# Side-chain edits in a minibinder against an Acidilobus CBS-domain protein

The target is a putative signal-transduction protein with CBS domains from Acidilobus.

Target sequence: MSSLSVWTSKVGDVARKNVVSATADATLAEAARLMYTKGTGSVVVVSPEGKVIGIFTERDLSRVVADRVSYDSKLGDLMTKDPVTIRDDEPITKAVELLSTRKIRHLPVVDREGKLVGIITARDIVDITERYLASTGFVSE

Starting binder sequence: SLLKLARKLRNRVIALQRELSAMGPGENMKRQRDIREEIKVLKGLIRLLLSELYRKWAENGEHPTEEEKAIIAAINELLAQ

Folding the sequences together gives this model.
């Protein structure tokens, strides 16, 4: 039988489009509130033009708390700059490779112009894998 | 659990390898290509799942049981092919 098509699908077809973002001028307090109220492990930092310039994650949040960083500090000063991203026209297998080899859990998805259009995470890949196995009817003993 | 999922993927790879070995040279060449591509994808997924599993164990101060070690060894044997 066929396929596998989910793995050859483009990242843009499976990435979550309701990605949480903020500008570099957002404060740590605002970022933490977004993460809490939106239930997300990351906030993507974008330029005024919508291009990805950074990311702030749960791990970053842990670090800034441990370092007693002021809640008024700006994301532009706290974020991981120029994060690894993936284009929306790339195959999901590339996302798997990047998430695995770069030891990251959050992968912003961009268009050809670098504008944020979505996000894909290691948890998303796990969920996709579970659905793939269910859809193939494969049963492991 | 992540290990159970990785084990299921390993079993799927084995099933695909058996299907492939049952075909003669030149038989159903599109299916043979699709199988090889699927195996490559599944191995990448297994690597990601193991990476996440090790990270979670480290974060929680956990260690694999002897049963889990045996499962991981079988998975790594497949990946080394």
């Amino acid at each position: 039988m066929s396929s596998l098509s989910v793995w050859t699908s483009k990242v843009g077809d499976v990435a979550r489009k309701n990605v949480v973002s903020a500008t570099a001028d957002a404060t740590l307090a605002e970022a933490a509130r977004l993460m809490y109220t939106k239930g997300t492990g990351s906030v993507v930092v974008v330029s005024p033009e919508g291009k990805v310039i950074g990311i702030f994650t749960e791990r970053d949040l842990s670090r800034v708390v441990a370092d007693r960083v002021s809640y008024d500090s700006k994301l532009g000063d706290l974020m991981t700059k120029d994060p690894v991203t993936i284009r929306d026209d790339e195959p999901i297998t590339k996302a798997v490779e990047l998430l695995s080899t770069r030891k990251i859990r959050h992968l912003p998805v961009v268009d050809r112009e670098g504008k944020l259009v979505g996000i894909i995470t290691a948890r998303d890949i796990v969920d996709i894998t579970e659905r793939y196995l269910a859809s193939t009817g494969f049963v492991s003993e | 659990s992540l290990l159970k999922l990785a084990r299921k993927l390993r079993n799927r790879v084995i099933a695909l390898q058996r299907e492939l070995s049952a075909m003669g040279p030149g038989e159903n060449m599109k299916r043979q290509r699709d199988i090889r591509e699927e195996i490559k994808v599944l191995k990448g997924l297994i690597r990601l799942l193991l990476s996440e599993l090790y990270r979670k164990w480290a974060e929680n101060g956990e260690h694999p049981t002897e049963e889990e070690k045996a499962i991981i060894a079988a998975i790594n044997e497949l990946l080394a092919q």

All structures and binding outcomes described here are computed predictions, not measurements.

## 1. Variant L5V/V41N

On binder helix 1, L5 lies against target T129, E130 and L133; on helix 2, V41 meets target W7 and T93. The variant ranks level with the start, which remains the working design. The shorter V5 reaches only L133, while N41 keeps both partners, suggesting some tolerance for polarity there.

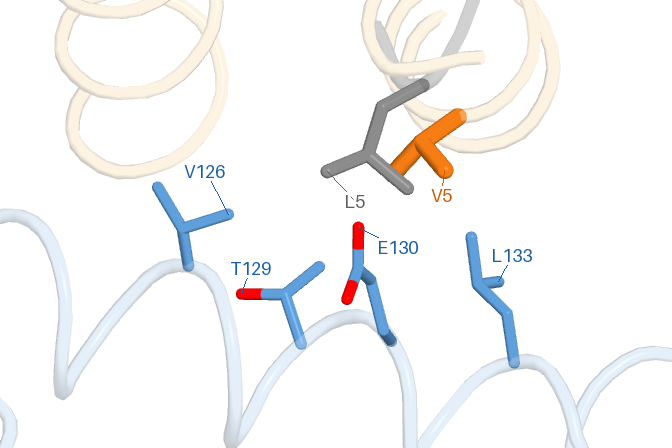
L5V beside target T129, E130 and L133, with the old side chain gray, the new one orange and target residues blue. Throughout, dashed lines are the polar contacts of just the one model drawn; a bond that most other predictions lack is treated as absent in the text.

## 2. Variant L48I/R55Q

On binder helix 2, L48 touches target L99, S100 and I125, and R55 rests against the similarly charged target R105. This variant is a far better predicted binder and becomes the working design. I48 trades I125 for target V96 and A122, while Q55 only grazes R105. Closer packing and relief of repulsion are both plausible, but their contributions cannot be separated.

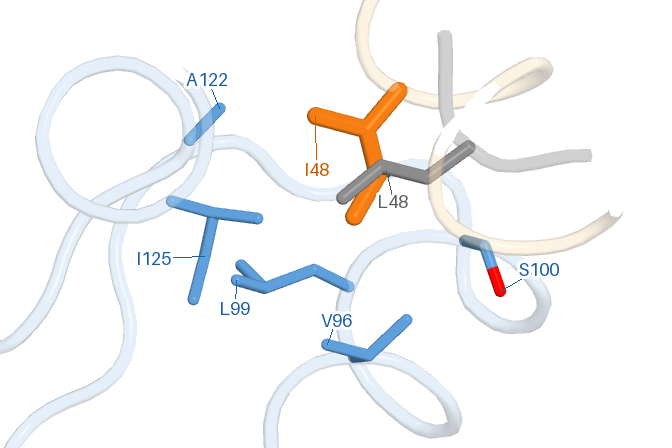
L48I among target V96, L99, S100, A122 and I125.

## 3. Variant E59D

Binder E59, on helix 2, sits near another acid, target E58. The ranking hardly moves, and the edit is dropped. D59 has no stable target contact, so this position seems peripheral.

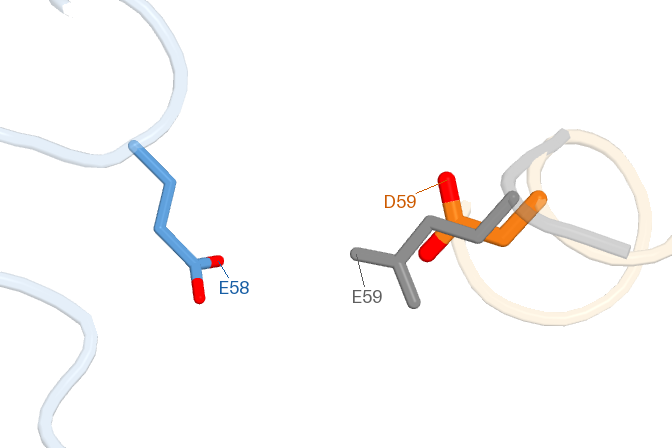
E59D with target E58.

## 4. Variant G44L

Binder G44, on helix 2, only skims target V96 and S100. The variant scores below the working design and is set aside. Leucine packs against both and target E97, and hydrogen bonds to target Y132 appear elsewhere, so the contacts do not explain the decline.

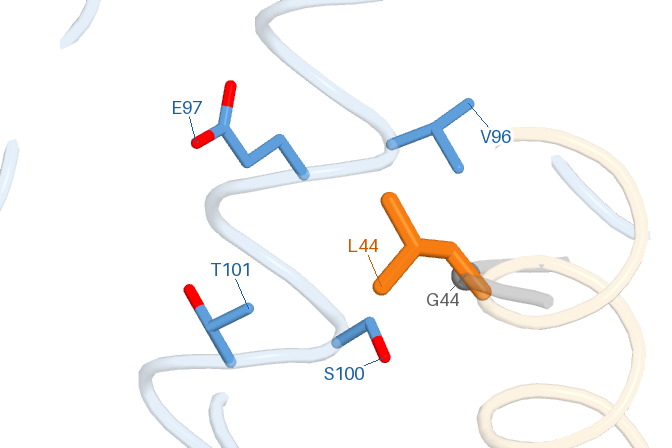
G44L beside target V96, E97, S100 and T101.

## 5. Variant K8A/V41I

Binder K8, on helix 1, contacts target V139, and binder V41 contacts target T93. The pair ranks worse and is not kept. A8 merely brushes target L133 and F138, while I41 adds target W7. Either lysine's lost reach or isoleucine's extra bulk could be responsible.

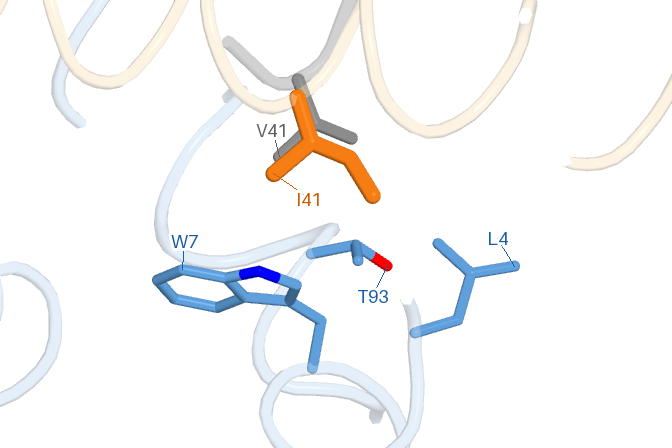
V41I near target L4, W7 and T93.

## 6. Variant L5M

Binder L5 lies along a target helix at T129, E130 and L133. Methionine gives a better predicted binder and enters the working design. Its partners are unchanged, so the gain may reflect how a flexible, unbranched chain settles onto the same surface.

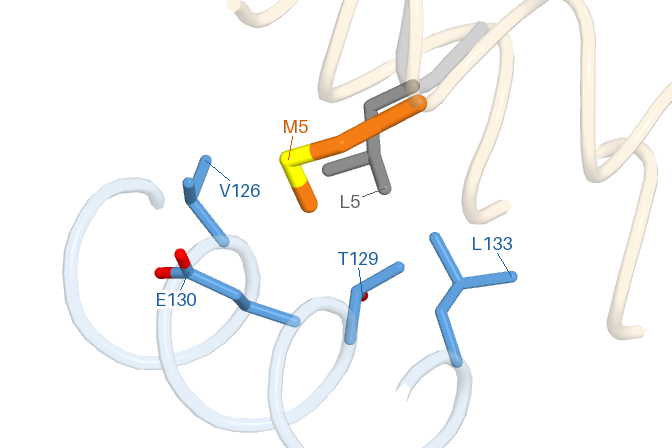
L5M beside target V126, T129, E130 and L133.

## 7. Variant L2I/R12Y

On binder helix 1, L2 touches target V126 and R12 touches target F138. The variant ranks worse, and both edits are discarded. Each new residue keeps its predecessor's partner, leaving the result unexplained by contacts, although the loss of arginine's charge may matter.

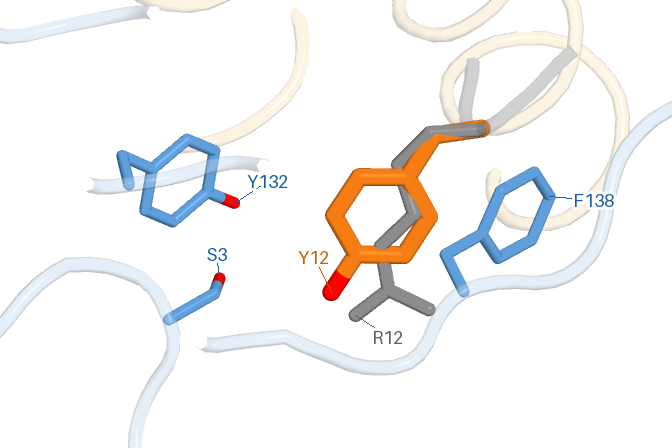
R12Y with target S3, Y132 and F138.

## 8. Variant L2W/M5Y

Binder L2 meets target V126, while binder M5 covers target T129, E130 and L133. The variant scores about even with the working design, which stands. W2 adds target R123, and Y5 exchanges T129 for target V139. This end of helix 1 appears to accommodate these rings without net benefit.

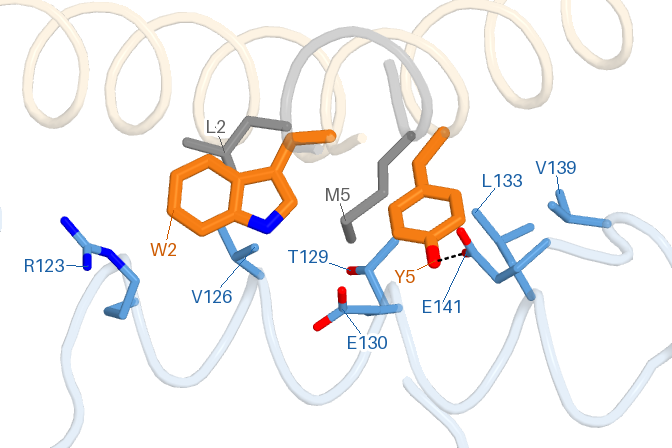
L2W/M5Y with target R123, V126, E130, L133 and V139.

## 9. Variant E37I/L45A

On binder helix 2, E37 has no lasting target contact, whereas L45 lies against target W7 and V96. The variant scores above the working design and replaces it. Both new contacts are faint: I37 with target L4 and T93, and A45 with target W7, V96, I125 and T129. Elsewhere, binder M5 gains target V126 and binder R12 hydrogen-bonds to target Y132. A smaller residue 45 may let the helices seat more closely, though removing the charge at 37 could also contribute.

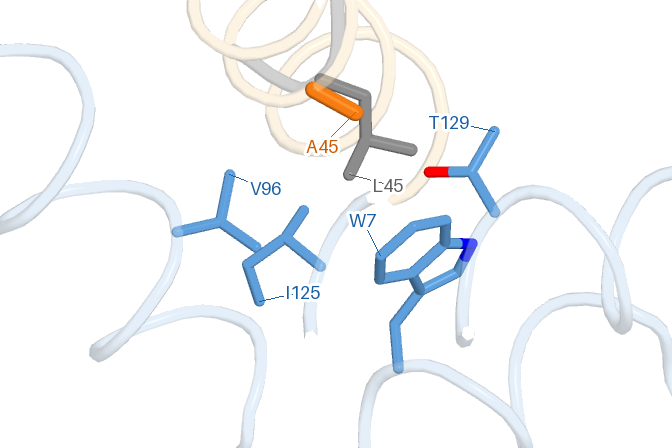
L45A among target W7, V96, I125 and T129.

## 10. Variant M5F/E52R

Binder M5 spans target V126, T129, E130 and L133; E52, on binder helix 2, forms a salt bridge with target R105 and touches target A122. The result is a poorer predicted binder and is not retained. F5 loses L133, and R52 gives up the bridge to lie beside positively charged target R123. Charge reversal is a likely cost, though the rigid ring may add to it.

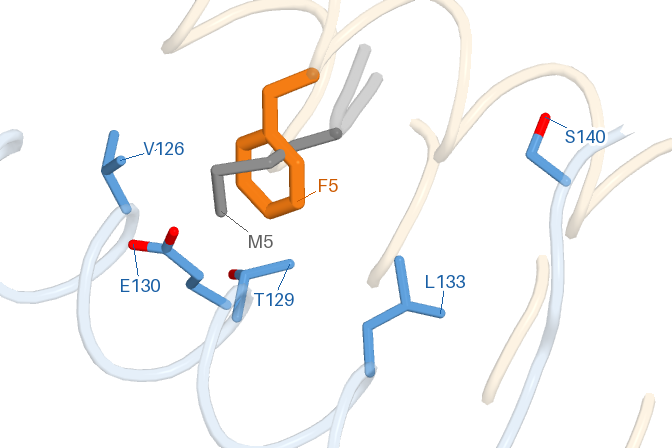
M5F beside target V126, T129, E130 and L133.

## 11. Variant E38F/L42F

On binder helix 2, E38 hydrogen-bonds to target S3 and Y132 and touches target L4, while L42 meets target W7 and Y132. This pair ranks worse and is dropped. Both rings contact target L4 and W7, but phenylalanine cannot make glutamate's hydrogen bonds, a loss the added packing may fail to offset.

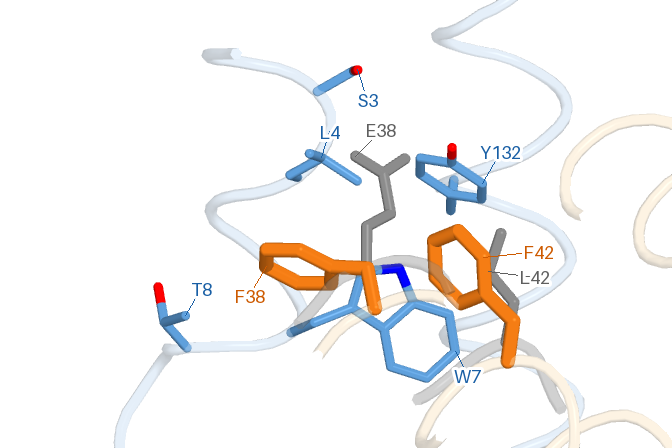
E38F/L42F with target S3, L4, W7 and Y132.

## 12. Variant L42Y/E52L

Binder L42 rests on target W7 and Y132, and binder E52 pairs with target R105. The variant scores far below the working design, which is kept. Y42 hydrogen-bonds to Y132, but binder R12 and E38 lose their bonds to it. L52 touches target R105 and A122 without a complementary charge. Disruption at either polar site, or both, could explain the fall.

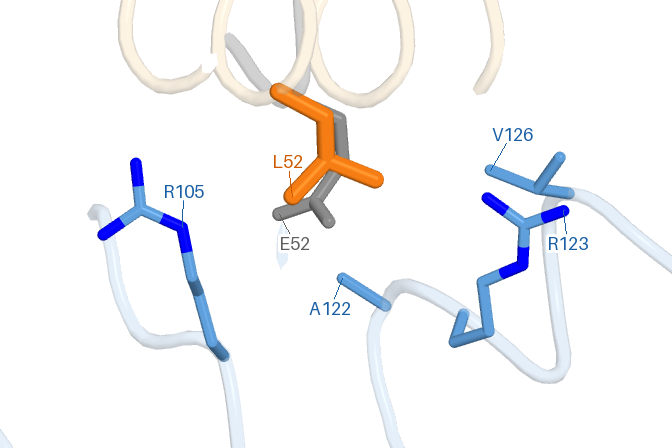
E52L near target R105, A122 and R123.

## 13. Variant D34L/I48W

On binder helix 2, D34 touches target L4, and I48 nestles among target V96, L99, S100, A122 and I125. A far poorer predicted binder results, and neither edit is kept. L34 makes no steady contact; W48 loses L99 and A122 while gaining target V126. Several helix 1 contacts also vanish, suggesting that the bulky indole displaces the binder.

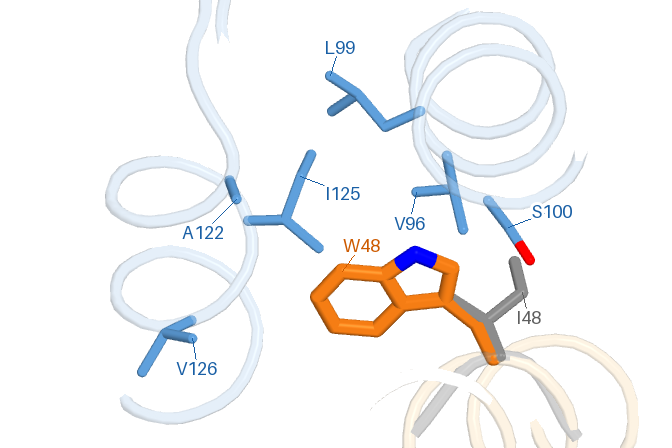
I48W among target V96, L99, S100, A122 and I125, with the old binder laid onto the new pose.

## 14. Variant M5L/V41I

Binder M5 contacts target V126, T129, E130 and L133, and binder V41 contacts target W7, T93 and V96. The variant ranks worse and is set aside. L5 loses V126 and I41 loses V96. This agrees with methionine's advantage in variant 6, although V41I, also present in variant 5, may share the cost.

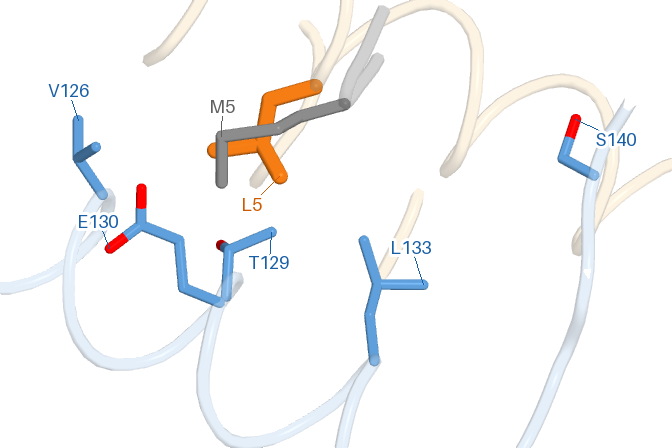
M5L beside target V126, T129, E130 and L133.

## 15. Variant K8A/L42I

Binder K8 lies against target L133 and F138, and binder L42 against target W7 and Y132. Predicted binding is essentially unchanged, so the working design stays. A8 retains only L133 and I42 only Y132. The lost contacts may be minor, or offset by new ones between helix 1 and target T136, F138 and S140.

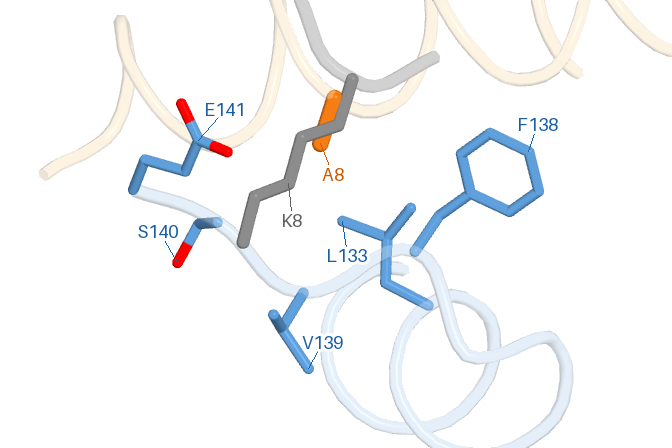
K8A near target L133, F138 and V139.

## 16. Variant D34H/E52D

Binder D34 meets target L4, while binder E52 engages target R105 and A122. The pair scores below the working design and is discarded. H34 still touches L4, and D52 keeps the salt bridge but loses A122. Glutamate's length may therefore matter alongside its charge, though histidine's effect is not isolated.

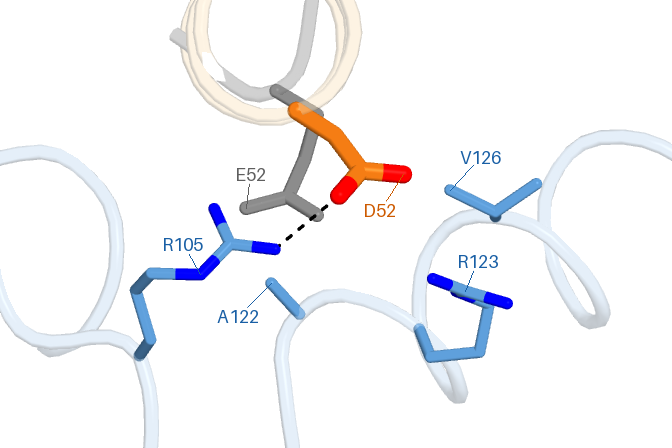
E52D with target R105, A122 and R123.

## 17. Variant K4R/E38Y

Binder K4, on helix 1, grazes target E141, and binder E38 hydrogen-bonds to target S3 and Y132. The variant is a poorer predicted binder and is not adopted. R4 has no stable partner, and Y38 touches only target L4. As in variant 11, the missing hydrogen bonds are a likely cause.

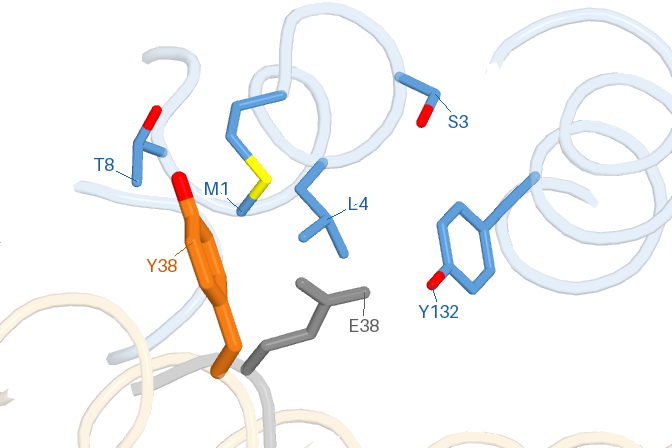
E38Y near target S3, L4 and Y132.

## What the predictions favor

The best design is variant 9, which carries L5M/E37I/L45A/L48I/R55Q and ranks far better than the start, with a confidently predicted interface.

Final binder sequence: SLLKMARKLRNRVIALQRELSAMGPGENMKRQRDIRIEIKVLKGAIRILLSELYQKWAENGEHPTEEEKAIIAAINELLAQ

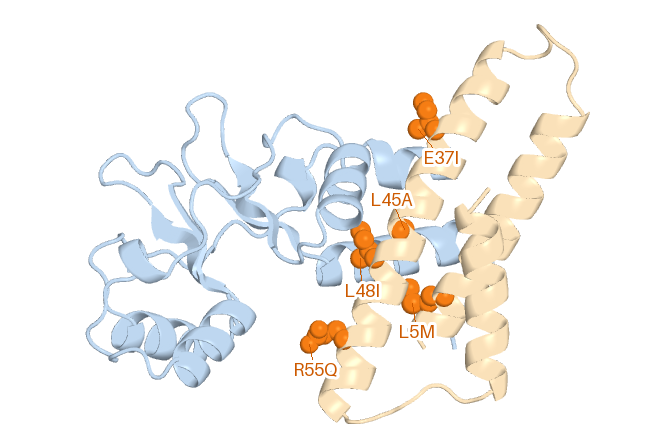
The final complex, with the target pale blue, the binder pale orange and side chains that differ from the start as orange spheres.

The predictions favor medium-sized hydrophobic side chains against the target's helices: isoleucine at binder position 48 among target V96, L99 and A122, methionine at 5 along target V126 to L133, and valine at 41 and leucine at 42 beside target W7. Binder L2, L9 and L49 extend this surface. Of the retained edits, only L5M is tested alone; alanine at 45 is favored together with I37, and neutral glutamine at 55 together with I48.

The favored polar contacts link binder R12 and E38 to target S3 and Y132, and binder E52 to target R105. Variants replacing these binder residues all rank lower, though each carries a second edit. The predictions also argue against positive charge near target R105 and R123, leucine at 44, and probably tryptophan at 48 and isoleucine at 41. Added contacts alone do not ensure better predicted binding.